# Designing a minibinder against a Paracoccaceae acylphosphatase

The target is an acylphosphatase from Paracoccaceae.

Target sequence: MTDRIAIRVRVSGRVQGVGFRAWTVAQAAALGLSGSVRNEADGAVLALLTGPEDRVARMLDALQEGPAPARVATVETTPGDWPAETGFRILR

Starting minibinder: QPFDYFKIIRRKNLVILILRSRDGRRLAVAFSRGTRERDLEELLRANGISDEDIEEILKEYRKR

Structure prediction before any mutation:
Amino acid sequence: MTDRIAIRVRVSGRVQGVGFRAWTVAQAAALGLSGSVRNEADGAVLALLTGPEDRVARMLDALQEGPAPARVATVETTPGDWPAETGFRILR
Amino acid sequence: QPFDYFKIIRRKNLVILILRSRDGRRLAVAFSRGTRERDLEELLRANGISDEDIEEILKEYRKR
């Protein structure tokens, strides 16, 4: 049985202003994941990923690179809160 | 024990730890391969995992 999990992800590097959030939404939607992505004031991108463990794992692998213009320095995770609704969206 | 099992998923660059409580709640964390045990322990403690459960998780983590 594949577990459904929730992971909060903090992506650092040259990751804002490079289409990172839109790319994240597209990747997460293709993987059937729910959650959110937003820019942080300090230049990082913060994402919440929820869904089947194998799909979340694939998303985490993709976040190591990001979209072509991005230069990802670090990907840090903490446990995520389980979201109240489905879908993947950009938050402000 | 508040958790009825844990699972470690090893990926090329990441390790994912999943814990499931008896009531079906799940806690998941991911960290880089090669994360020191001390750093993993700190992360788990910060998320409310008991010392007993942490010890069991670290024992399994060492097996790689």

All structures and binding changes here are computed predictions, with no measurement behind them.

## Candidate 1

Ile18Tyr, Arg26Glu and Asn47Ser are predicted to make the binder bind far worse. In the starting design, binder Ile18 rests against target Ile5 and Glu53, Arg26 hydrogen-bonds to the backbone of target Arg4, and Asn47 touches target Pro79. The candidate cannot be placed reliably on the target. Tyrosine may be too bulky for position 18, though any of the swaps could be responsible. The starting design stays.

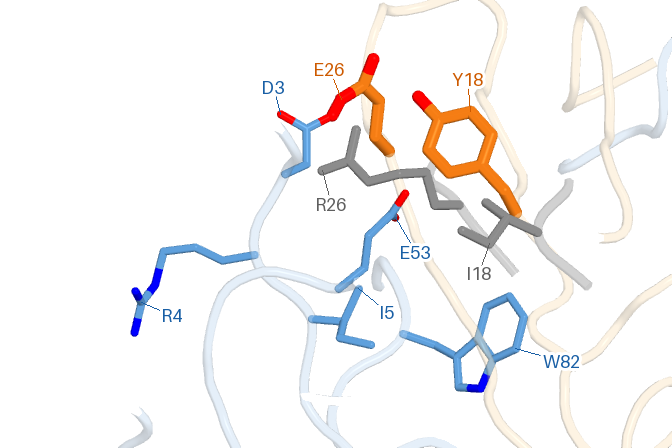
Ile18Tyr and Arg26Glu near target Arg4, Ile5 and Glu53, with old side chains gray, new ones orange and target residues blue. Here and below, any dashes link polar atoms that lie close in one sampled model; a bond that most other predictions lack is treated as absent in the text.

## Candidate 2

Grafting Leu14Phe, Arg26Gly and Leu27Tyr onto the starting design improves its predicted grip. Phe14, on the binder's second strand, keeps the leucine's contact with Leu60 of the target helix and also reaches Asp61. On the third strand, Gly26 gives up the arginine's hold on target Arg4 for a backbone-to-backbone hydrogen bond with target Ala6, and position 27 moves from target Pro79 to Trp82.

Binder Arg25 also meets Trp82, while Arg20 bonds to the Arg4 backbone and forms a salt bridge with target Glu53. Closer strand pairing and broader aromatic surfaces plausibly help together. All three swaps carry forward.

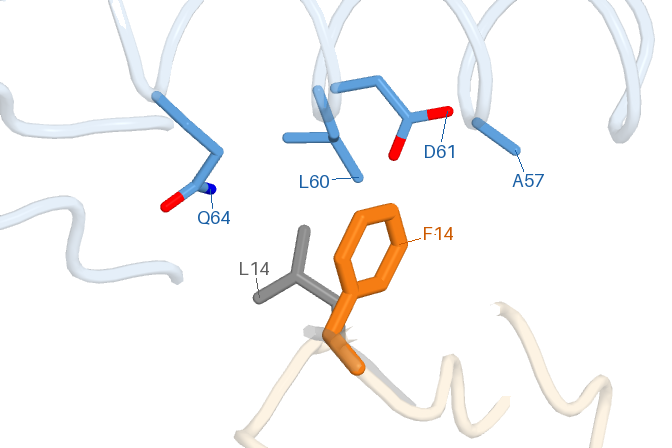
Leu14Phe beside target Ala57, Leu60, Asp61 and Gln64.

## Candidate 3

With Lys7Asn, Phe14Trp, Tyr27Gly and Ala28Asn, predicted binding gets much worse, and no dependable complex emerges. Asparagine cannot replace binder Lys7's salt bridge to target Glu53, and glycine removes the ring that lay on target Trp82. Asn28 puts a larger, polar group where alanine met the target's hydrophobic Ile5 and Ile7, and Trp14 may crowd the target helix. These possible causes cannot be separated, and the swaps are dropped.

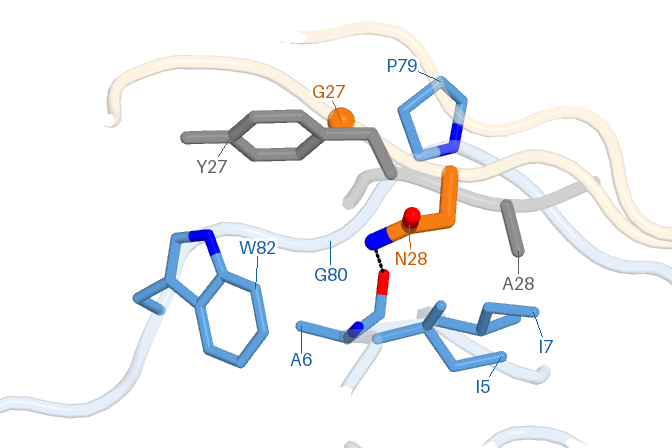
Ala28Asn and Tyr27Gly near target Ile5, Ala6, Ile7 and Trp82.

## Candidate 4

Phe14Met, Ile16Phe and Tyr27Gln make the binder bind worse in the prediction. Met14 keeps target Leu60 but loses Asp61. Phe16 keeps target Ala57 and trades Leu60 for Ile5 and Val56. Gln27 leaves target Trp82 for Pro79 and Gly80, hydrogen-bonding to the latter's backbone.

The salt bridges from binder Lys7 to target Glu53 and from Arg11 to Asp61 also disappear, so the new contacts seem not to repay the losses. Candidate 2 remains the best design so far.

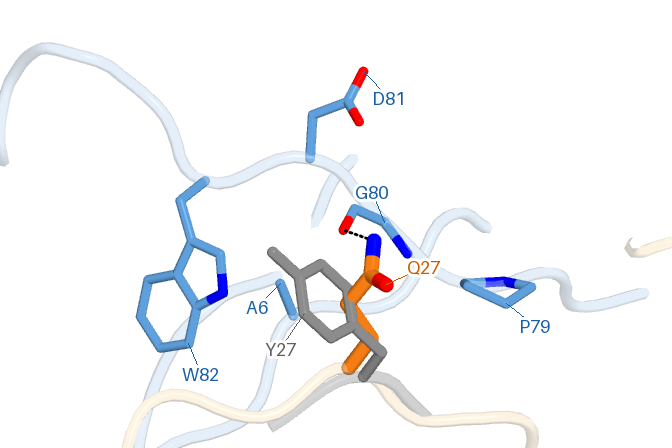
Tyr27Gln beside target Pro79, Gly80 and Trp82.

## Candidate 5

Putting Tyr27Leu into the best design so far loosens its predicted grip. The restored leucine returns to target Pro79 and leaves Trp82. Binder Arg25 loses Trp82 too, Gly26 loses its bond to target Ala6, and Arg20 its salt bridge to target Glu53. This lone reversal shows that tyrosine contributes in candidate 2, perhaps by seating the neighbouring stretch of strand. Tyr27 stays.

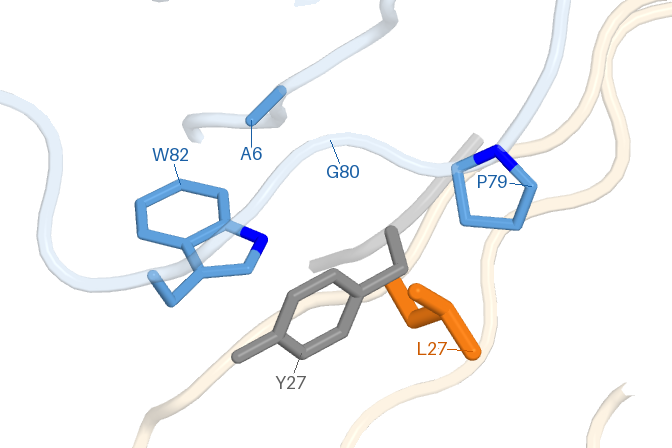
Tyr27Leu near target Ala6, Pro79 and Trp82.

## Candidate 6

As for Ile18Val with Ala28Gly, predicted binding gets worse. The shorter Val18 still touches target Ile5 but no longer Glu53. Gly28 keeps the backbone bond to target Ala6 while losing the methyl group that met Ile5 and Ile7. Binder Arg20 also lets go of target Arg4 and Glu53. Trimming two neighbouring side chains at once may leave this patch underfilled. The pair is discarded.

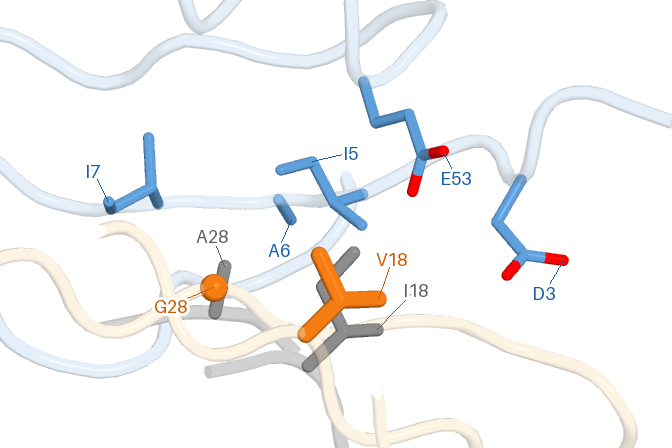
Ala28Gly and Ile18Val facing target Ile5, Ala6, Ile7 and Glu53.

## Candidate 7

Arg11Leu and Asn47His are expected to make the binder bind far worse, and the candidate has no trustworthy placement. Arg11, in a binder loop, had lain against target Ala57 and formed a salt bridge with Asp61, which leucine cannot do. Histidine adds bulk where Asn47, on the binder's first helix, met target Pro79. The lost charge is a plausible but unisolated cause, and neither swap is kept.

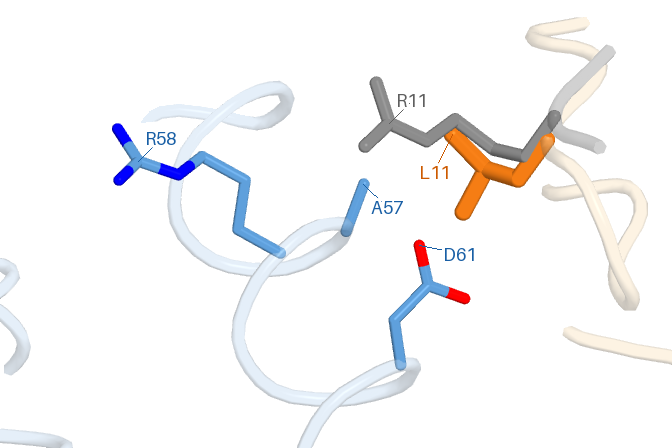
Arg11Leu beside target Ala57, Arg58 and Asp61.

## Candidate 8

Adding Phe3Tyr to the best design so far improves its modelled grip. Phe3, near the binder's N-terminus, has no lasting contact with the target, whereas tyrosine reaches target Pro79. Binder Tyr27 also gains target Ala6, although Ile18 loses Glu53 and Arg20 loses Arg4 and Glu53. The hydroxyl may give the ring useful reach at the interface's edge. Tyr3 carries forward.

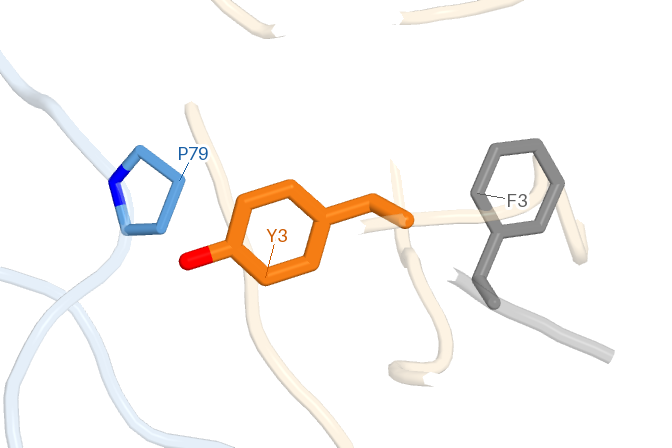
Phe3Tyr next to target Pro79.

## Candidate 9

When it comes to Phe14Ile and Ile18Val, predicted binding gets much worse, with no credible bound arrangement. Binder Phe14 had spread across target Leu60, Asp61 and Gln64, and Ile18 had touched target Ile5. Both replacements are smaller, and branched isoleucine probably cannot cover the helix as a flat ring does. Both swaps are dropped.

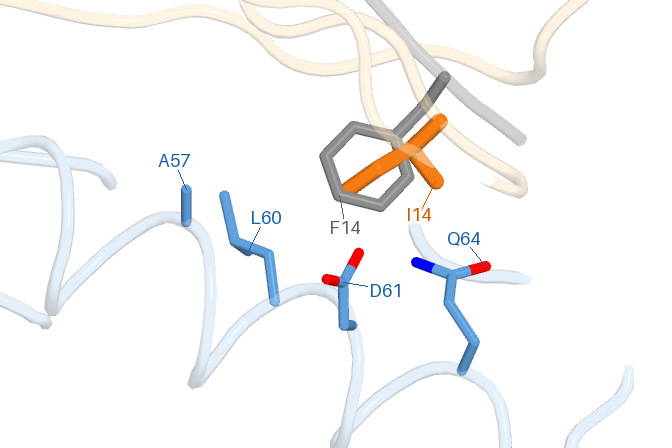
Phe14Ile against target Leu60, Asp61 and Gln64.

## Candidate 10

Tyr3Val, Ile18Ala, Arg25Leu and Gly26Met make the binder bind far worse by prediction, leaving its position on the target unresolved. The first three shorten side chains that touched target Pro79, Ile5 and Trp82, respectively. Met26 adds a side chain where glycine's backbone bonded to target Ala6 and Trp82, which may obstruct that close approach. No single swap can be blamed, and none is kept.

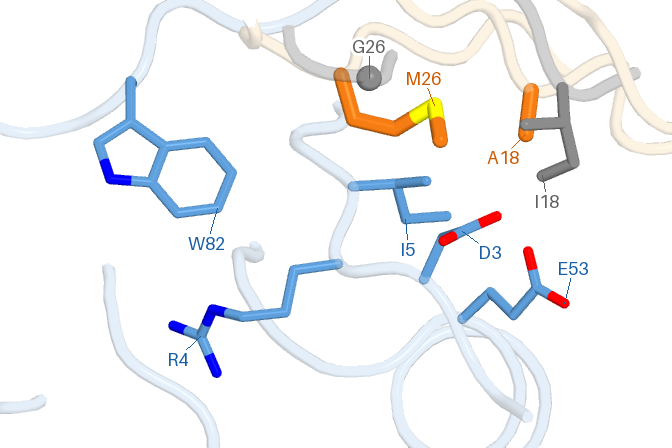
Gly26Met and Ile18Ala near target Arg4, Ile5, Glu53 and Trp82.

## Candidate 11

Grafting Asn13Asp onto the best design so far greatly loosens its predicted grip. Neither residue at this binder loop position makes lasting contact with the target. Elsewhere, binder Tyr3 loses target Pro79, while Ile18 regains Glu53 and Gly26 gains a backbone bond to Arg4. These changes do not explain so large a drop. Asn13 stays.

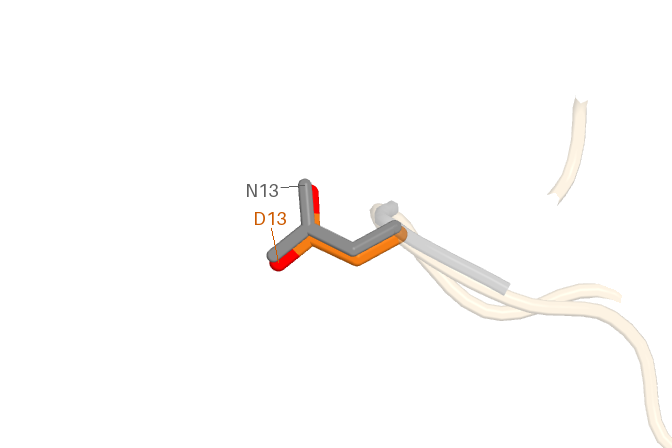
Asn13Asp, with no target residue close enough to draw.

## Candidate 12

With Val29Leu, predicted binding gets worse. Both side chains, on the binder's third strand, lie against target Thr78 and Pro79. Binder Tyr3 loses Pro79, Gly26 loses its bond to target Trp82, and Tyr27 loses Ala6, despite gains for Ile18 at target Glu53 and for Arg20 at Asp3 and Glu53. In this setting the longer side chain may nudge the strand out of place. Candidate 8 remains the best design so far.

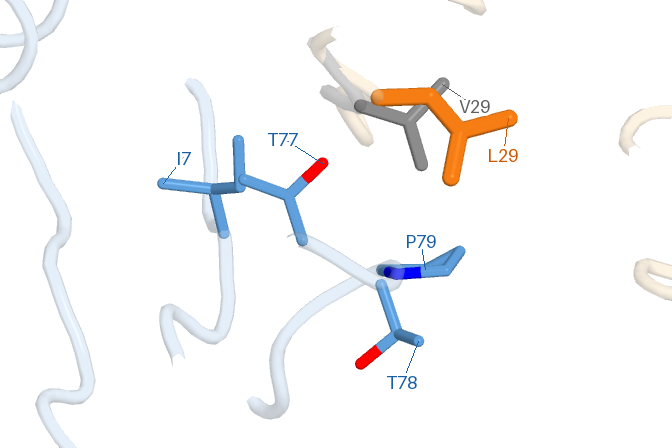
Val29Leu beside target Thr78 and Pro79.

## Candidate 13

Arg11Glu, Tyr27Trp and Val29Glu are computed to make the binder bind far worse. Glu11 sits against target Ala57, Arg58 and Asp61, putting like charges together where arginine formed a salt bridge. The binder shifts: Trp27 leaves target Ala6, Pro79, Gly80 and Trp82 and only grazes Ile5, Ile7, Thr77 and Thr78, while Glu29 leaves Thr78 and Pro79 and just brushes Thr77.

Binder Tyr5 and Ile9 gain contacts on the target helix, but Phe14 loses Leu60 and Asp61, and Tyr3 loses Pro79. Repulsion and disrupted packing probably both contribute. The swaps are discarded.

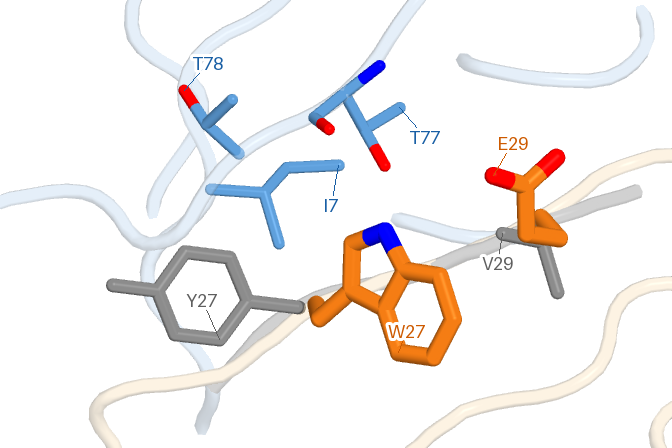
Tyr27Trp and Val29Glu near target Ile7, Thr77 and Thr78, with the old binder laid onto the new pose.

## Candidate 14

Introducing Tyr3Arg and Ala28Ile into the best design so far sharply loosens its expected grip, and no reliable complex forms in the model. Arg3 removes the ring that met target Pro79. Binder Ala28 had fitted against target Ile5 and Ile7 while bonding to the Ala6 backbone, so a bulky isoleucine may force the strands apart, as asparagine may in candidate 3. Neither swap is kept.

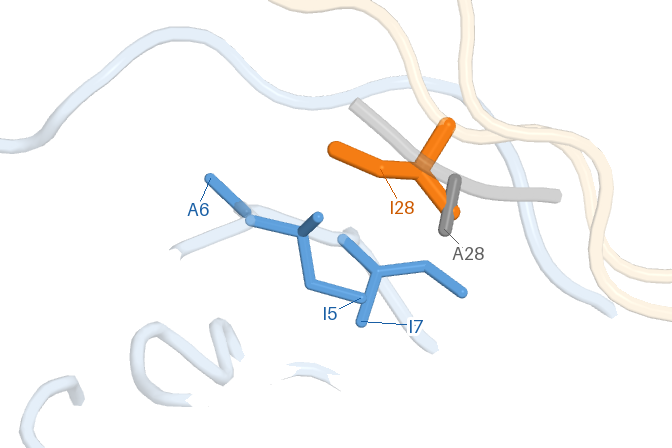
Ala28Ile facing target Ile5, Ala6 and Ile7.

## Candidate 15

As for Ala28Gly, Val29Leu, Leu43Phe and Lys59Glu, predicted binding gets better. Gly28 gives up contact with target Ile5 and Ile7 but keeps the Ala6 backbone bond, and Leu29 keeps valine's contacts with target Thr78 and Pro79. On the binder's helices, Phe43 grazes target Thr77, where leucine had no lasting contact, and position 59 stays off the target.

Gly28 and Leu29 each appeared in a losing candidate, so context matters. Glycine may give the strand room to accommodate leucine, but the contacts do not settle the cause. All four swaps carry forward.

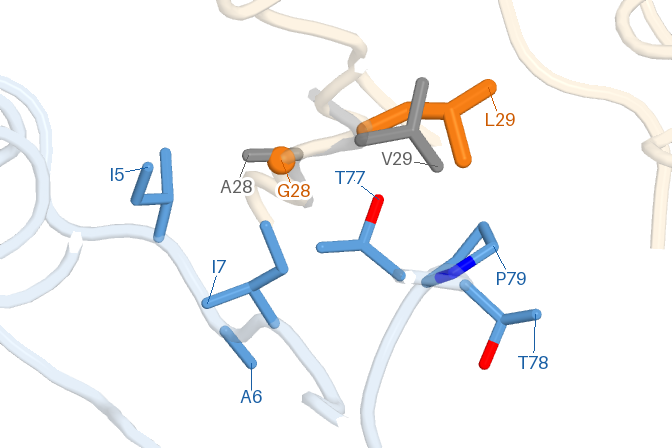
Ala28Gly and Val29Leu along target Ile5, Ala6, Ile7, Thr78 and Pro79.

## Candidate 16

Ile16Leu and Ser32Pro are predicted to make the binder bind better. Leu16, on the second strand, keeps target Ala57 but loses Leu60, and position 32 has no lasting target contact before or after. Binder Tyr3 also loses target Pro79, and Tyr27 loses Ala6. The contacts do not explain the gain, though proline might stiffen the end of the third strand. Both swaps carry forward.

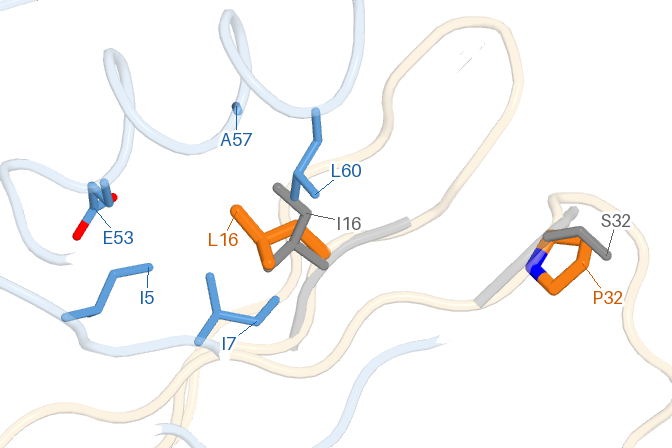
Ile16Leu and Ser32Pro, with target Ile5, Ala57 and Leu60 among the residues shown.

## Candidate 17

Grafting Ile18Pro, Arg36Ser, Arg38Asp and Phe43Gln onto the best design so far loosens its predicted grip. Pro18 keeps target Glu53 but loses Ile5, and its missing backbone NH may disturb the binder's sheet. Gln43 loses the faint touch on target Thr77, while positions 36 and 38 stay off the target. Binder Leu16 picks up Ile5 and Asn13 reaches target Gln64, apparently without compensating. The swaps are dropped.

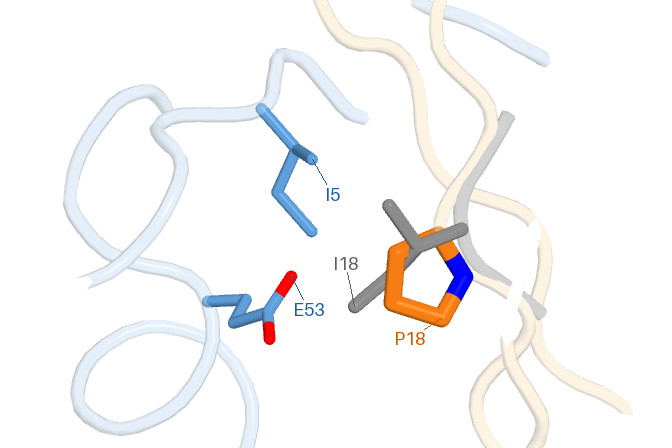
Ile18Pro beside target Ile5 and Glu53.

## Candidate 18

With Arg25Lys, Leu29Arg and Ala30Asn, predicted binding gets much worse, and the binder finds no convincing position. Lys25 lacks the flat guanidinium group of the arginine that lay on target Trp82. Arg29 brings charge to a hydrophobic contact with target Thr78 and Pro79, and Asn30 adds bulk beside the backbone bond to target Thr77. Any of these could unsettle the third strand, and none is kept.

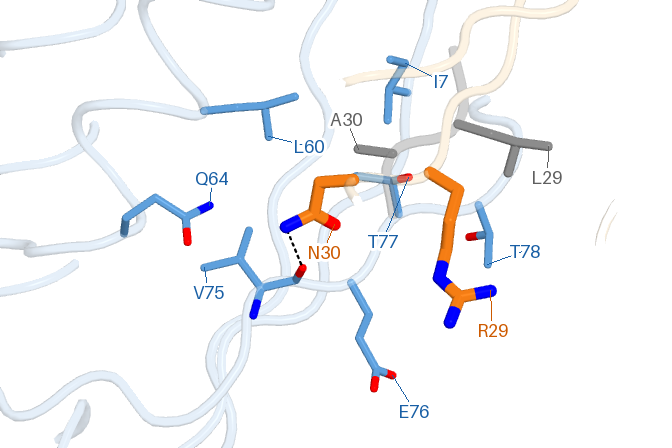
Ala30Asn and Leu29Arg near target Ile7, Thr77 and Thr78.

## Candidate 19

Asn13Asp leaves the binder's predicted binding about the same. Asn13 has no lasting target contact, and aspartate only brushes target Gln64. The same swap was very costly in candidate 11, so its effect seems to depend on the rest of the design. Asn13 stays.

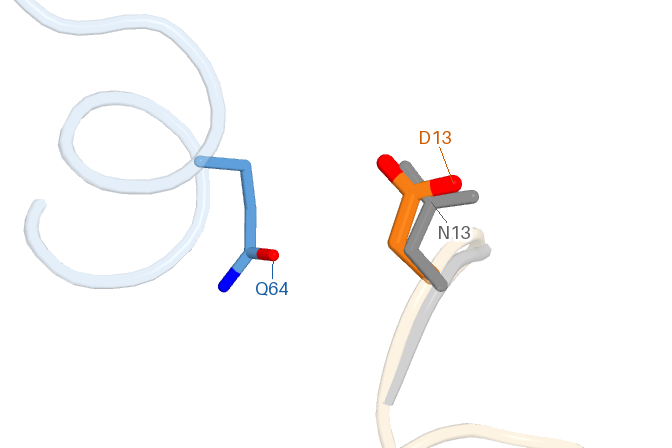
Asn13Asp near target Gln64.

## The final design

Candidate 16 is the best overall, with a confidently modelled interface and far better predicted binding than the start. It carries Phe3Tyr, Leu14Phe, Ile16Leu, Arg26Gly, Leu27Tyr, Ala28Gly, Val29Leu, Ser32Pro, Leu43Phe and Lys59Glu.

Final sequence: QPYDYFKIIRRKNFVLLILRSRDGRGYGLAFPRGTRERDLEEFLRANGISDEDIEEILEEYRKR

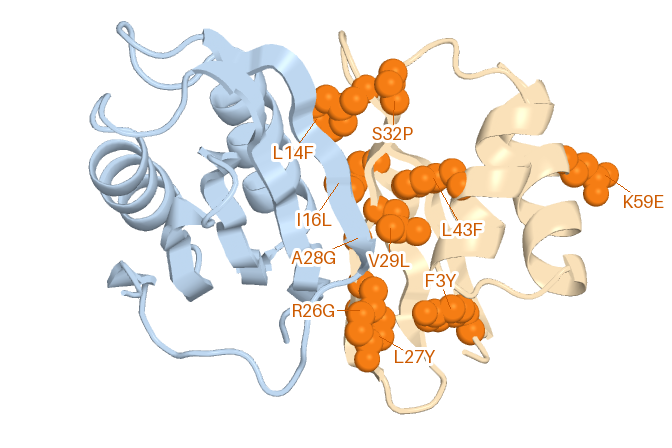
The final complex, with the target pale blue, the binder pale orange and side chains that differ from the start as orange spheres.

## What the target wants from a binder

The predictions favor a binder strand that lies close along the target's own strands, with backbone bonds from positions 26 and 28 to target Ala6 and from position 30 to Thr77. That stretch does best with small residues: Gly26, glycine or alanine at 28, and Ala30. Beside them, Arg25 and Tyr27 cover target Trp82, and valine or leucine at 29, depending on context, covers Thr78 and Pro79. Tyr27 and Tyr3 each outperform the starting residue in single-swap comparisons, although Tyr3's contact with Pro79 does not persist.

Against the target helix, the predictions favor binder Phe14 over Leu60, Asp61 and Gln64, an aliphatic residue at 16 over Ala57, and Ile18 spanning Ile5 and Glu53. Positive charges at binder Lys7 and Arg11 complement target Glu53 and Asp61.

They disfavor bulk at binder positions 26, 28 and 30, charge at 29, loss of the positive charge at 7 or 11, and replacement of Ile18. These warnings come from combined swaps, so they describe patterns rather than isolated effects.